Mutating an antibody Fv against a Sphingobium NifU domain protein

The target is the NIF system FeS cluster assembly NifU C-terminal domain-containing protein from Sphingobium, its residues written without a prefix: MDDAVLGVLRPLINGDGLDLEVRRFDPMSGTLNLRLFDGKDPCTVCRMSADLLAEIALPIARKVDPRVRRITIEDDRPEDGR

The starting Fv, numbered sequentially along its heavy (H:) and light (L:) chains, is: VH: EVQLVESGGGLVQPGKSLKLSCEASGFPLGSVPMHWVRQAPGRGLESVAYINPDGSEIKYADAVKGRFTVSRDNAKNLLFLQMNILKSEDTAMYYCARLHPPYTYWGQGTMVTVSS VL: DIQMTQSPSSLPASLGDRVTINCQASQDIEFFLNWYQQKPGKAPKLLIYYEQFLQDGVPSRFSGSGSGRDSSFTISSLESEDIGSYYCQQSLSDLPTFGPGTKLEIK

Modelled complex:
């Protein structure tokens, strides 16, 4: 799992002042675990929820790396009920 | 409720200037990149300007580069478009917009007519 | 700049028809393609984002597909409220560009 997948996923959320990093990829299950966190000055009322992000990200990630079968998000954003 | 309200349009002669304003409510303007988009009567949509949240990155369409200046006052939730050296081809409805999906917002526009 | 084209430019159709609009970018835009509807005298409204995802409140008869340079937008069964203009828009670049639009009319 490499920077190519992050390269296509970060634009989905960078415009809201958010960022992503890869925590791990399990090649046995095909699970890509991502960390979602606040960048500088995030929009707290117009933020993509972690569940929506996982839904959107999966087909996009699979086109770049078909080993990805599932995405899980660790949502480290403070006080964000999304 | 999110709202974007543009103002400052009107009829001006070629070579003159106008400054458009956009007031945002229902979200913190300073958290998101913003856009100006225009539409000439009976024509399609054309992006004019982009400005990132802190104003450190700005982009313009080639047709307006050097003549238009976008700026923002985040404390007052205001976005501006200074339009100098106006030409007849700048005649359009000007929209203030946030274009990052899924949270896209558009104002209703302000009309600028440049008539010689 | 990323140039966008759309076809057709005008689309007369009957109620109940399946309608398809095509959009092409001058370079690979990956999945960063959105579809807007515009009614006369109104601001554009986002229908589909990132090729295939429906905006909240948009009926399921609307769909989108594609990636790279080629994208399509489909209304499965045209209703009278669907009359208007449709624009594709790339959002790969900071300054996005729109297609020239498709005017959808009832025959």
């Amino acid at each position: 799992m490499d920077d190519a997948v992050l390269g296509v996923l970060r634009p989905l959320i960078n415009g809201d002042g958010l960022d992503l990093e890869v925590r791990r990829f399990d090649p046995m299950s095909g699970t890509l675990n991502l960390r979602l966190f606040d960048g500088k000055d995030p929009c707290t009322v117009c933020r993509m929820s972690a569940d929506l992000l996982a839904e959107i990200a999966l087909p996009i990630a699979r086109k770049v790396d078909p080993r990805v079968r599932r995405i899980t998000i660790e949502d480290d954003r403070p006080e964000d009920g999304r | 409720e999110v709202q974007l309200v543009e103002s400052g349009g009107g009829l001006v002669q070629p070579g003159k200037s106008l400054k458009l304003s956009c007031e945002a409510s229902g979200f913190p303007l300073g958290s998101v990149p913003m856009h100006w988009v225009r539409q000439a009567p009976g024509r399609g949509l054309e992006s004019v300007a982009y400005i990132n949240p802190d104003g450190s990155e700005i982009k313009y369409a080639d047709a307006v580069k050097g003549r238009f200046t976008v700026s923002r006052d985040n404390a007052k939730n205001l976005l501006f478009l200074q339009m100098n050296i106006l030409k007849s081809e700048d005649t359009a409805m000007y929209y203030c917009a946030r274009l990052h999906p899924p949270y896209t917002y558009w104002g209703q526009g302000t009309m600028v007519t440049v008539s010689s | 700049d990323i140039q966008m084209t759309q076809s057709p430019s005008s689309l007369p159709a009957s109620l109940g028809d399946r309608v398809t609009i095509n959009c092409q970018a001058s370079q690979d835009i990956e999945f960063f393609l959105n579809w807007y509807q515009q009614k006369p005298g109104k601001a554009p409204k986002l229908l589909i984002y990132y090729e295939q995802f429906l905006q909240d409140g948009v009926p399921s008869r609307f769909s989108g597909s594609g990636s790279g340079r080629d994208s399509s937008f489909t209304i499965s069964s045209l209703e009278s409220e669907d009359i208007g203009s449709y624009y594709c828009q790339q959002s790969l670049s900071d300054l996005p560009t729109f297609g020239p639009g498709t005017k959808l009319e009832i025959k």

All structures and binding effects here are computed, and none is measured.

Does L:Y50N help or harm binding, given that this CDR-L2 tyrosine rests on target L12? It is predicted to harm it, so the starting design remains the reference. Asparagine only grazes L12, I56 and I60, and is probably too short and polar for this hydrophobic patch.

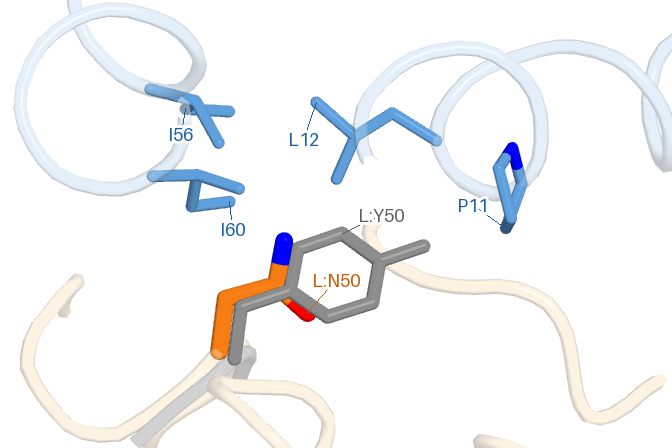
L:Y50N beside P11, L12, I56 and I60, with the old side chain gray, the new one orange and target residues blue. Dashes in these pictures mark polar contacts in a single prediction; the discussion ignores those that don't recur across predictions.

Could H:S31N with L:F32V boost binding? The CDR-H1 serine touches C43 and hydrogen-bonds to the backbone of D41 and P42, while the CDR-L1 phenylalanine lies against P11. No, predicted binding falls. Both replacements make only glancing contacts, and H:D54 nears the like-charged D41. The lost hydrogen bonds may matter, but neither mutation is isolated.

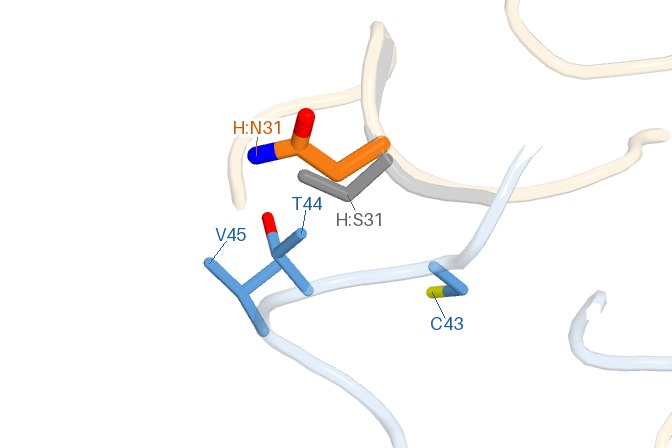
H:S31N near C43, T44 and V45, with the old binder laid onto the new pose.

What is expected of L:F53V, which replaces a CDR-L2 ring lying on I56? Binding is likely impaired relative to the reference. Valine still reaches I56, but presumably covers less of the helix, and H:S31 loses its hydrogen bond to P42.

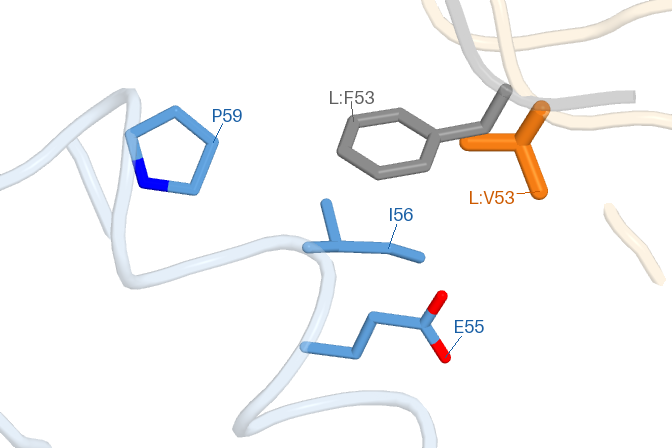
L:F53V beside E55, I56 and P59.

Do H:G26L, H:D54Y and H:R98N together help or harm? The glycine skims V45, while H:D54 and H:R98 form salt bridges with K40 and D16, respectively. They harm predicted binding severely, and the mutant cannot be placed reliably on the target. Removing two complementary charges at once is a plausible cause.

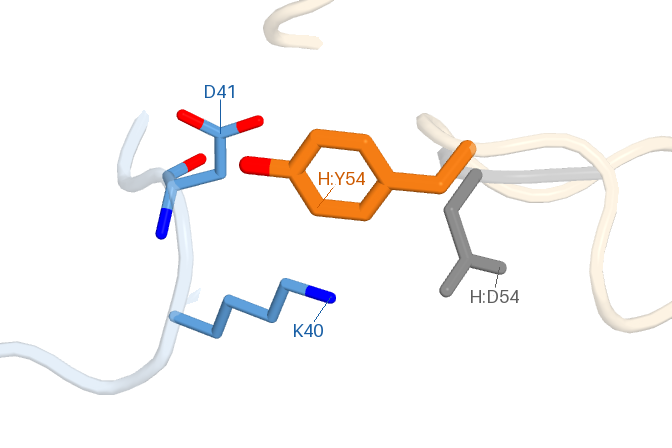
H:D54Y near K40 and D41, with the mutant laid onto the reference pose.

Could H:G30L with L:F32T strengthen binding, where the CDR-H1 glycine brushes D41 and the phenylalanine covers P11? No, predicted binding stays level, and the reference is kept. Leucine settles against D41, while threonine makes no lasting contact. A gain may offset a loss, or both may matter little.

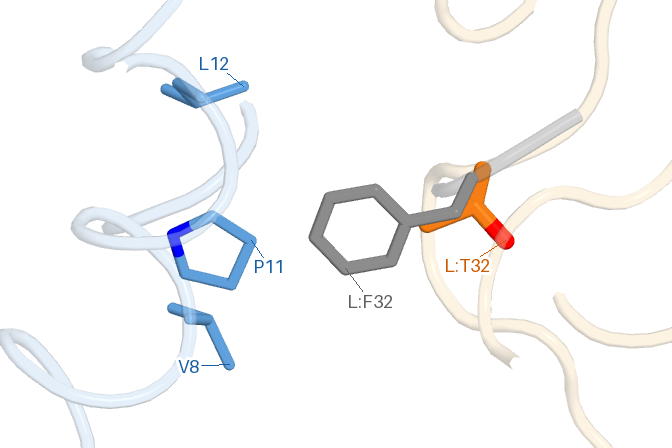
L:F32T beside V8, P11 and L12.

How should a mutant with H:I58T, H:Y103F and H:T104D fare? Of the old residues, only the CDR-H3 tyrosine engages the target, lying along C46, R47 and M48 and hydrogen-bonding to the R47 backbone. Binding is expected to weaken. Phenylalanine keeps the packing and adds D16, but lacks the hydroxyl for that bond. The other two mutations make no steady contact, yet could contribute indirectly.

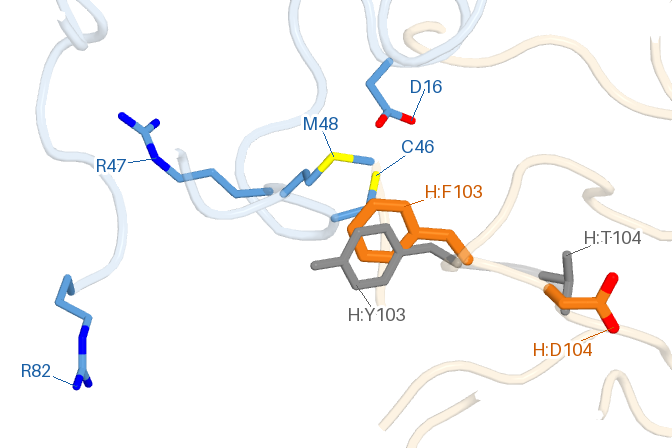
H:Y103F and H:T104D with D16, C46, R47, M48 and R82.

Is binding helped or harmed by H:V32L, H:Y105R and L:F31L? The valine touches C43, the tyrosine grazes C46, and the phenylalanine meets I60 and K63. Neither, really, by prediction, so the reference stands. H:L32 adds D16, L:L31 trades K63 for P59, and the arginine finds no steady partner. These small shifts may balance out.

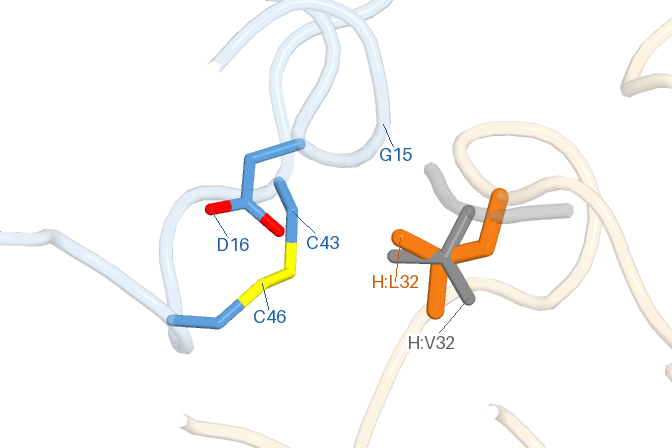
H:V32L among G15, D16, C43 and C46.

Might L:Y49N, at a framework tyrosine resting on I56, boost binding? No, predicted binding drops sharply, and no dependable binding arrangement emerges. A small amide probably cannot replace the ring against I56, though the tyrosine may also support the neighboring binder loops.

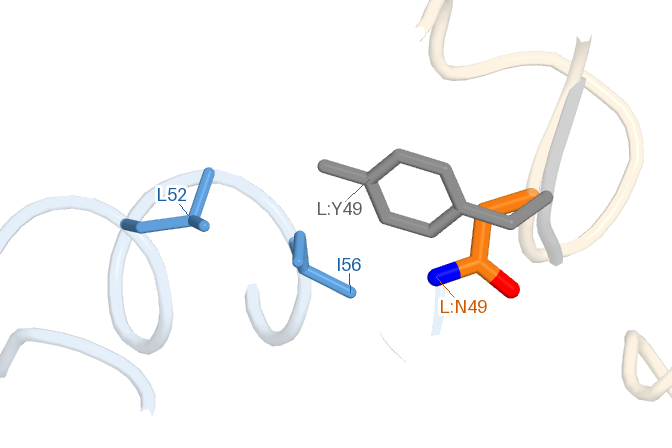
L:Y49N near L52 and I56, with the mutant laid onto the reference pose.

What outcome is expected from H:Y103F with L:F32Y? The tyrosine spans C46, R47 and M48 and bonds to the R47 backbone, and the phenylalanine touches P11. Predicted binding improves, and this mutant becomes the reference. H:F103 keeps the packing without the bond, while L:Y32 retains P11 and gains a hydrogen bond to the V8 backbone. H:H100 and H:P102 also settle onto L12 and M48, respectively. The new bond is an appealing explanation, but the gain belongs to the pair.

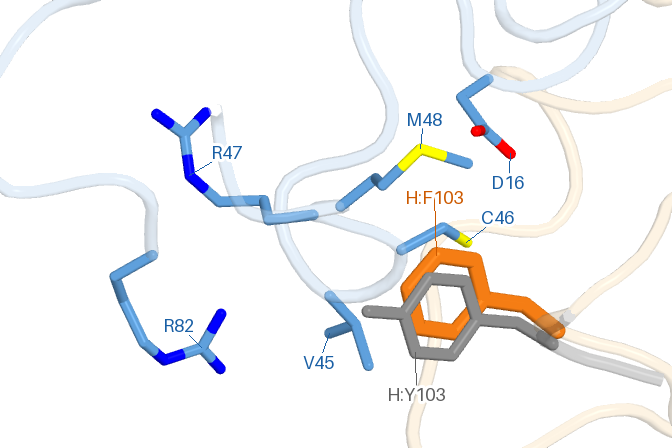
H:Y103F beside D16, C46, R47 and M48.

Do H:G26K, H:P102F and L:E30Y help or harm? The glycine skims V45, the CDR-H3 proline sits on M48, and the CDR-L1 glutamate scarcely reaches V8. They help, by prediction, and all three enter the reference. L:Y30 lies across V8, K63 and V64, H:F102 spans M48, L52 and I56, and the lysine has no steady contact. Either ring could add useful hydrophobic burial, apparently outweighing the loss of both H:S31 hydrogen bonds.

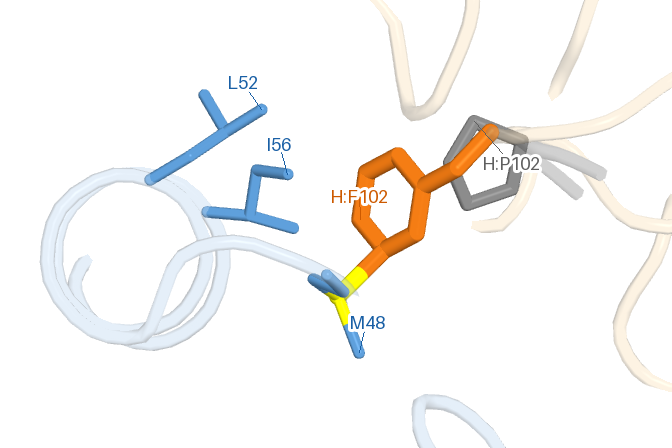
H:P102F beside M48, L52 and I56.

Could L:Y32F, L:Y50R and L:F53L tighten binding? L:Y32 bonds to the V8 backbone and touches P11, L12 and I60, L:Y50 meets L12 and I56, and L:F53 meets E55 and I56. No, predicted binding is much weaker, with no trustworthy placement on the target. Losing a hydrogen bond and two rings, while bringing charge to a hydrophobic surface, probably disrupts the aromatic cluster.

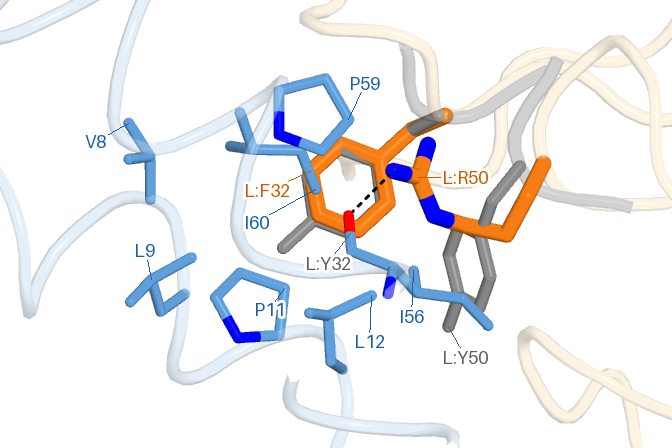
L:Y32F and L:Y50R among V8, P11, L12, I56 and I60.

How does L:Y30L, replacing the ring on V8, K63 and V64, compare with the reference? Predicted binding is greatly impaired. Leucine keeps V8 and K63 but misses V64, L:D28 stops packing against K63, and H:H100 loses a hydrogen bond to D16. Hydrophobicity alone seems insufficient here without tyrosine's reach and flat face.

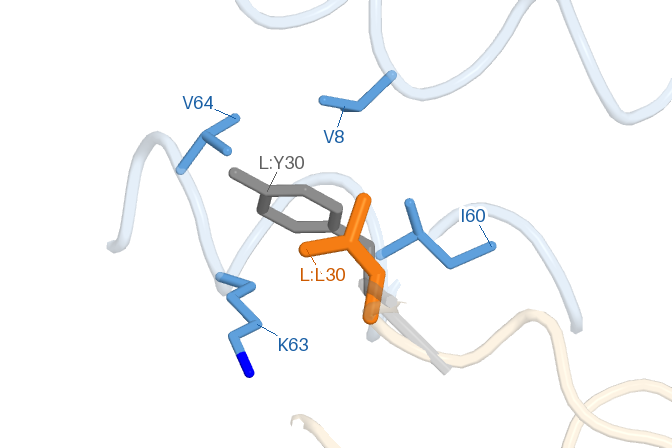
L:Y30L beside V8, I60, K63 and V64.

Does H:K26G help or harm, given that the lysine has no steady target partner? Neither, really: computed binding is similar, and the reference keeps lysine. Glycine makes no lasting contact either, and packing shifts a little elsewhere. The lysine probably contributes little to the earlier three-mutation gain.

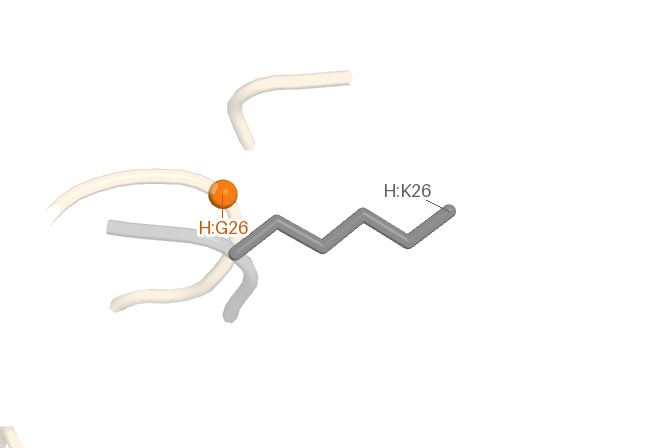
H:K26G, with no target residue close enough to draw.

Can H:F102G, L:Y32W and L:Y50F boost binding? H:F102 covers M48, L52 and I56, L:Y32 bonds to V8 and touches P11, L12 and I60, and L:Y50 rests on L12 and I56. No, a large loss is predicted, and the mutant's placement is uncertain. Tryptophan may crowd its site, glycine may loosen CDR-H3, or the L:Y50 hydroxyl may matter.

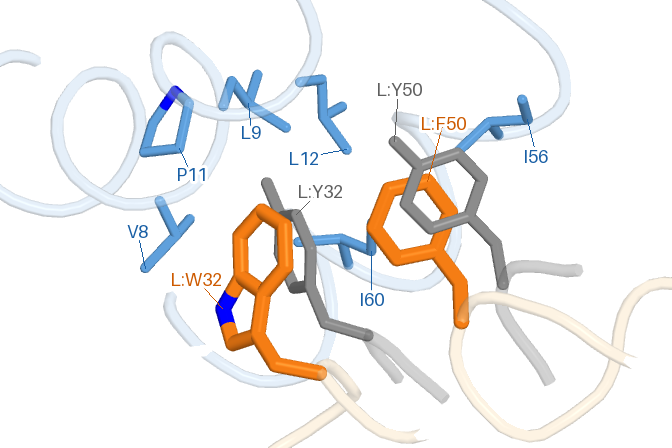
L:Y32W and L:Y50F among V8, L9, P11, L12, I56 and I60.

What is expected of H:S31L with L:Y50R, where serine touches C43 and tyrosine touches L12 and I56? Predicted binding is impaired. Both replacements keep those partners, but H:F103 slips off C46 and R47, and H:D54 approaches the like-charged D41. These shifts, or arginine's charge beside hydrophobic residues, could account for the loss.

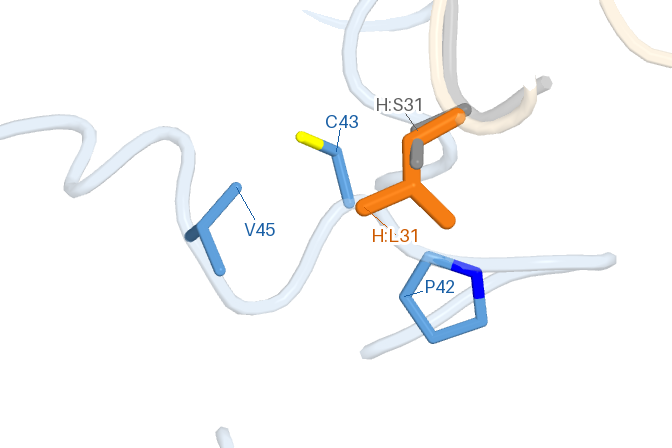
H:S31L beside P42, C43 and V45.

Does H:F102P help or harm by swapping the ring on M48, L52 and I56 back to proline? It is predicted to help, and this mutant becomes the reference. Proline only brushes M48, while H:R98 gains a hydrogen bond to the G15 backbone. Proline's rigidity may favor a loop shape worth more than the ring's contacts. This also points to L:Y30 as the source of the earlier three-mutation gain.

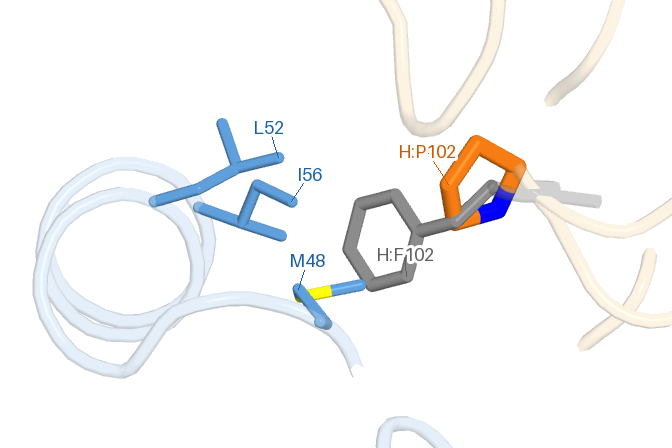
H:F102P beside M48, L52 and I56.

Could H:F103Y, L:Y30E and L:P96V strengthen binding? The phenylalanine lies along C46, R47 and M48, the tyrosine covers V8, K63 and V64, and the CDR-L3 proline has no steady contact. No, predicted binding falls steeply. H:Y103 regains its bond to the R47 backbone, but L:E30 merely grazes V8. L:D28 also loses a salt bridge to K63, and L:Y32 a bond to the L12 backbone, suggesting a loosened CDR-L1.

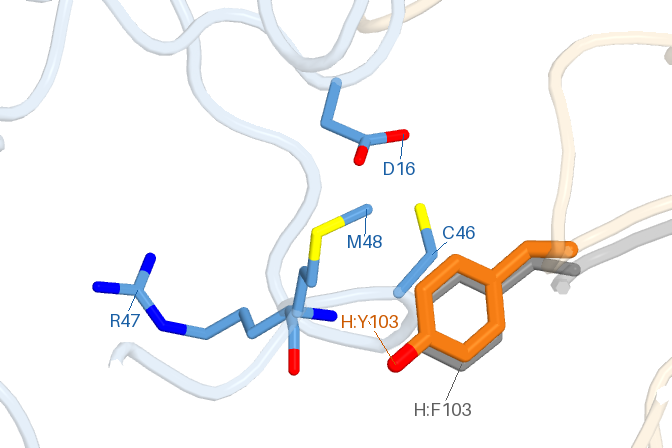
H:F103Y beside D16, C46, R47 and M48.

How should L:Y30E alone fare, removing the same ring from V8, K63 and V64? Binding is expected to be weaker than the reference's. Glutamate hardly reaches K63, and the same L:D28 and L:Y32 bonds disappear, so the tyrosine seems to position its neighbors too. The drop is smaller than the preceding mutant's, suggesting an added cost there from H:F103Y, L:P96V or both.

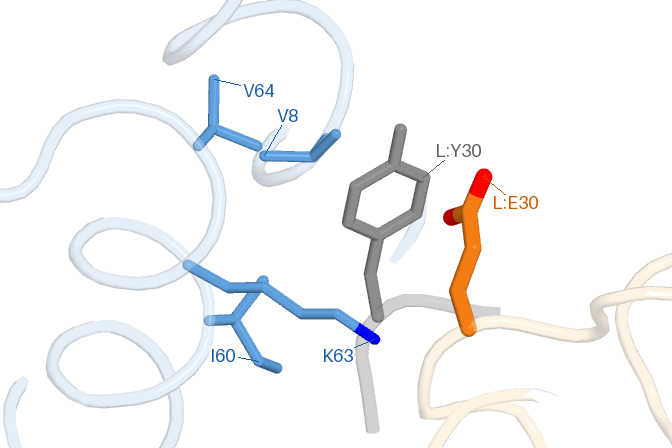
L:Y30E beside V8, I60, K63 and V64.

The best design carries H:G26K, H:Y103F, L:E30Y and L:F32Y, has a confidently modelled interface, and is predicted to bind far better than the start: VH: EVQLVESGGGLVQPGKSLKLSCEASKFPLGSVPMHWVRQAPGRGLESVAYINPDGSEIKYADAVKGRFTVSRDNAKNLLFLQMNILKSEDTAMYYCARLHPPFTYWGQGTMVTVSS VL: DIQMTQSPSSLPASLGDRVTINCQASQDIYFYLNWYQQKPGKAPKLLIYYEQFLQDGVPSRFSGSGSGRDSSFTISSLESEDIGSYYCQQSLSDLPTFGPGTKLEIK

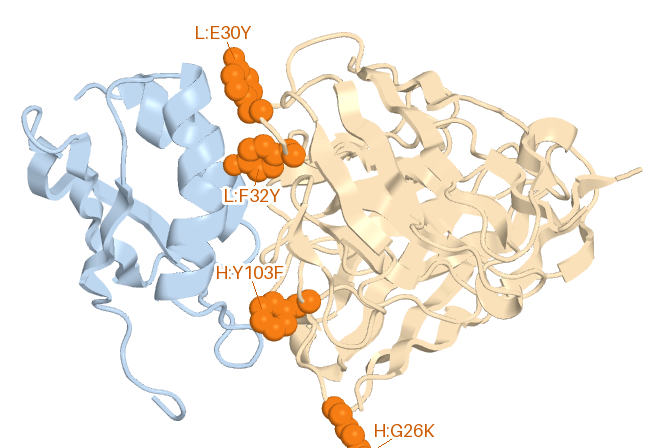
The final complex, with the target pale blue, the binder pale orange and side chains that differ from the start as orange spheres.

The predictions favor light-chain aromatics against the target's helices. Tyrosine at L:30, covering V8, K63 and V64, has the clearest support, since both leucine and glutamate fall short. Tyrosine at L:32 adds backbone hydrogen bonds, though its benefit appears only alongside H:F103. Rings are also preferred at L:50 and L:53, around L12 and I56, and at L:49, although that residue makes no steady contact in the final model.

Against the target's loops, the favored design keeps the salt bridges from H:D54 to K40 and H:R98 to D16, a small serine at H:31, proline at H:102, and phenylalanine at H:103 along C46, R47 and M48. The predictions argue against shrinking the rings at L:30, L:49, L:50 or L:53, or putting phenylalanine at H:102 merely to add contacts. Less certainly, because those mutations come in groups, they also disfavor arginine at L:50 and removal of the heavy-chain salt bridges.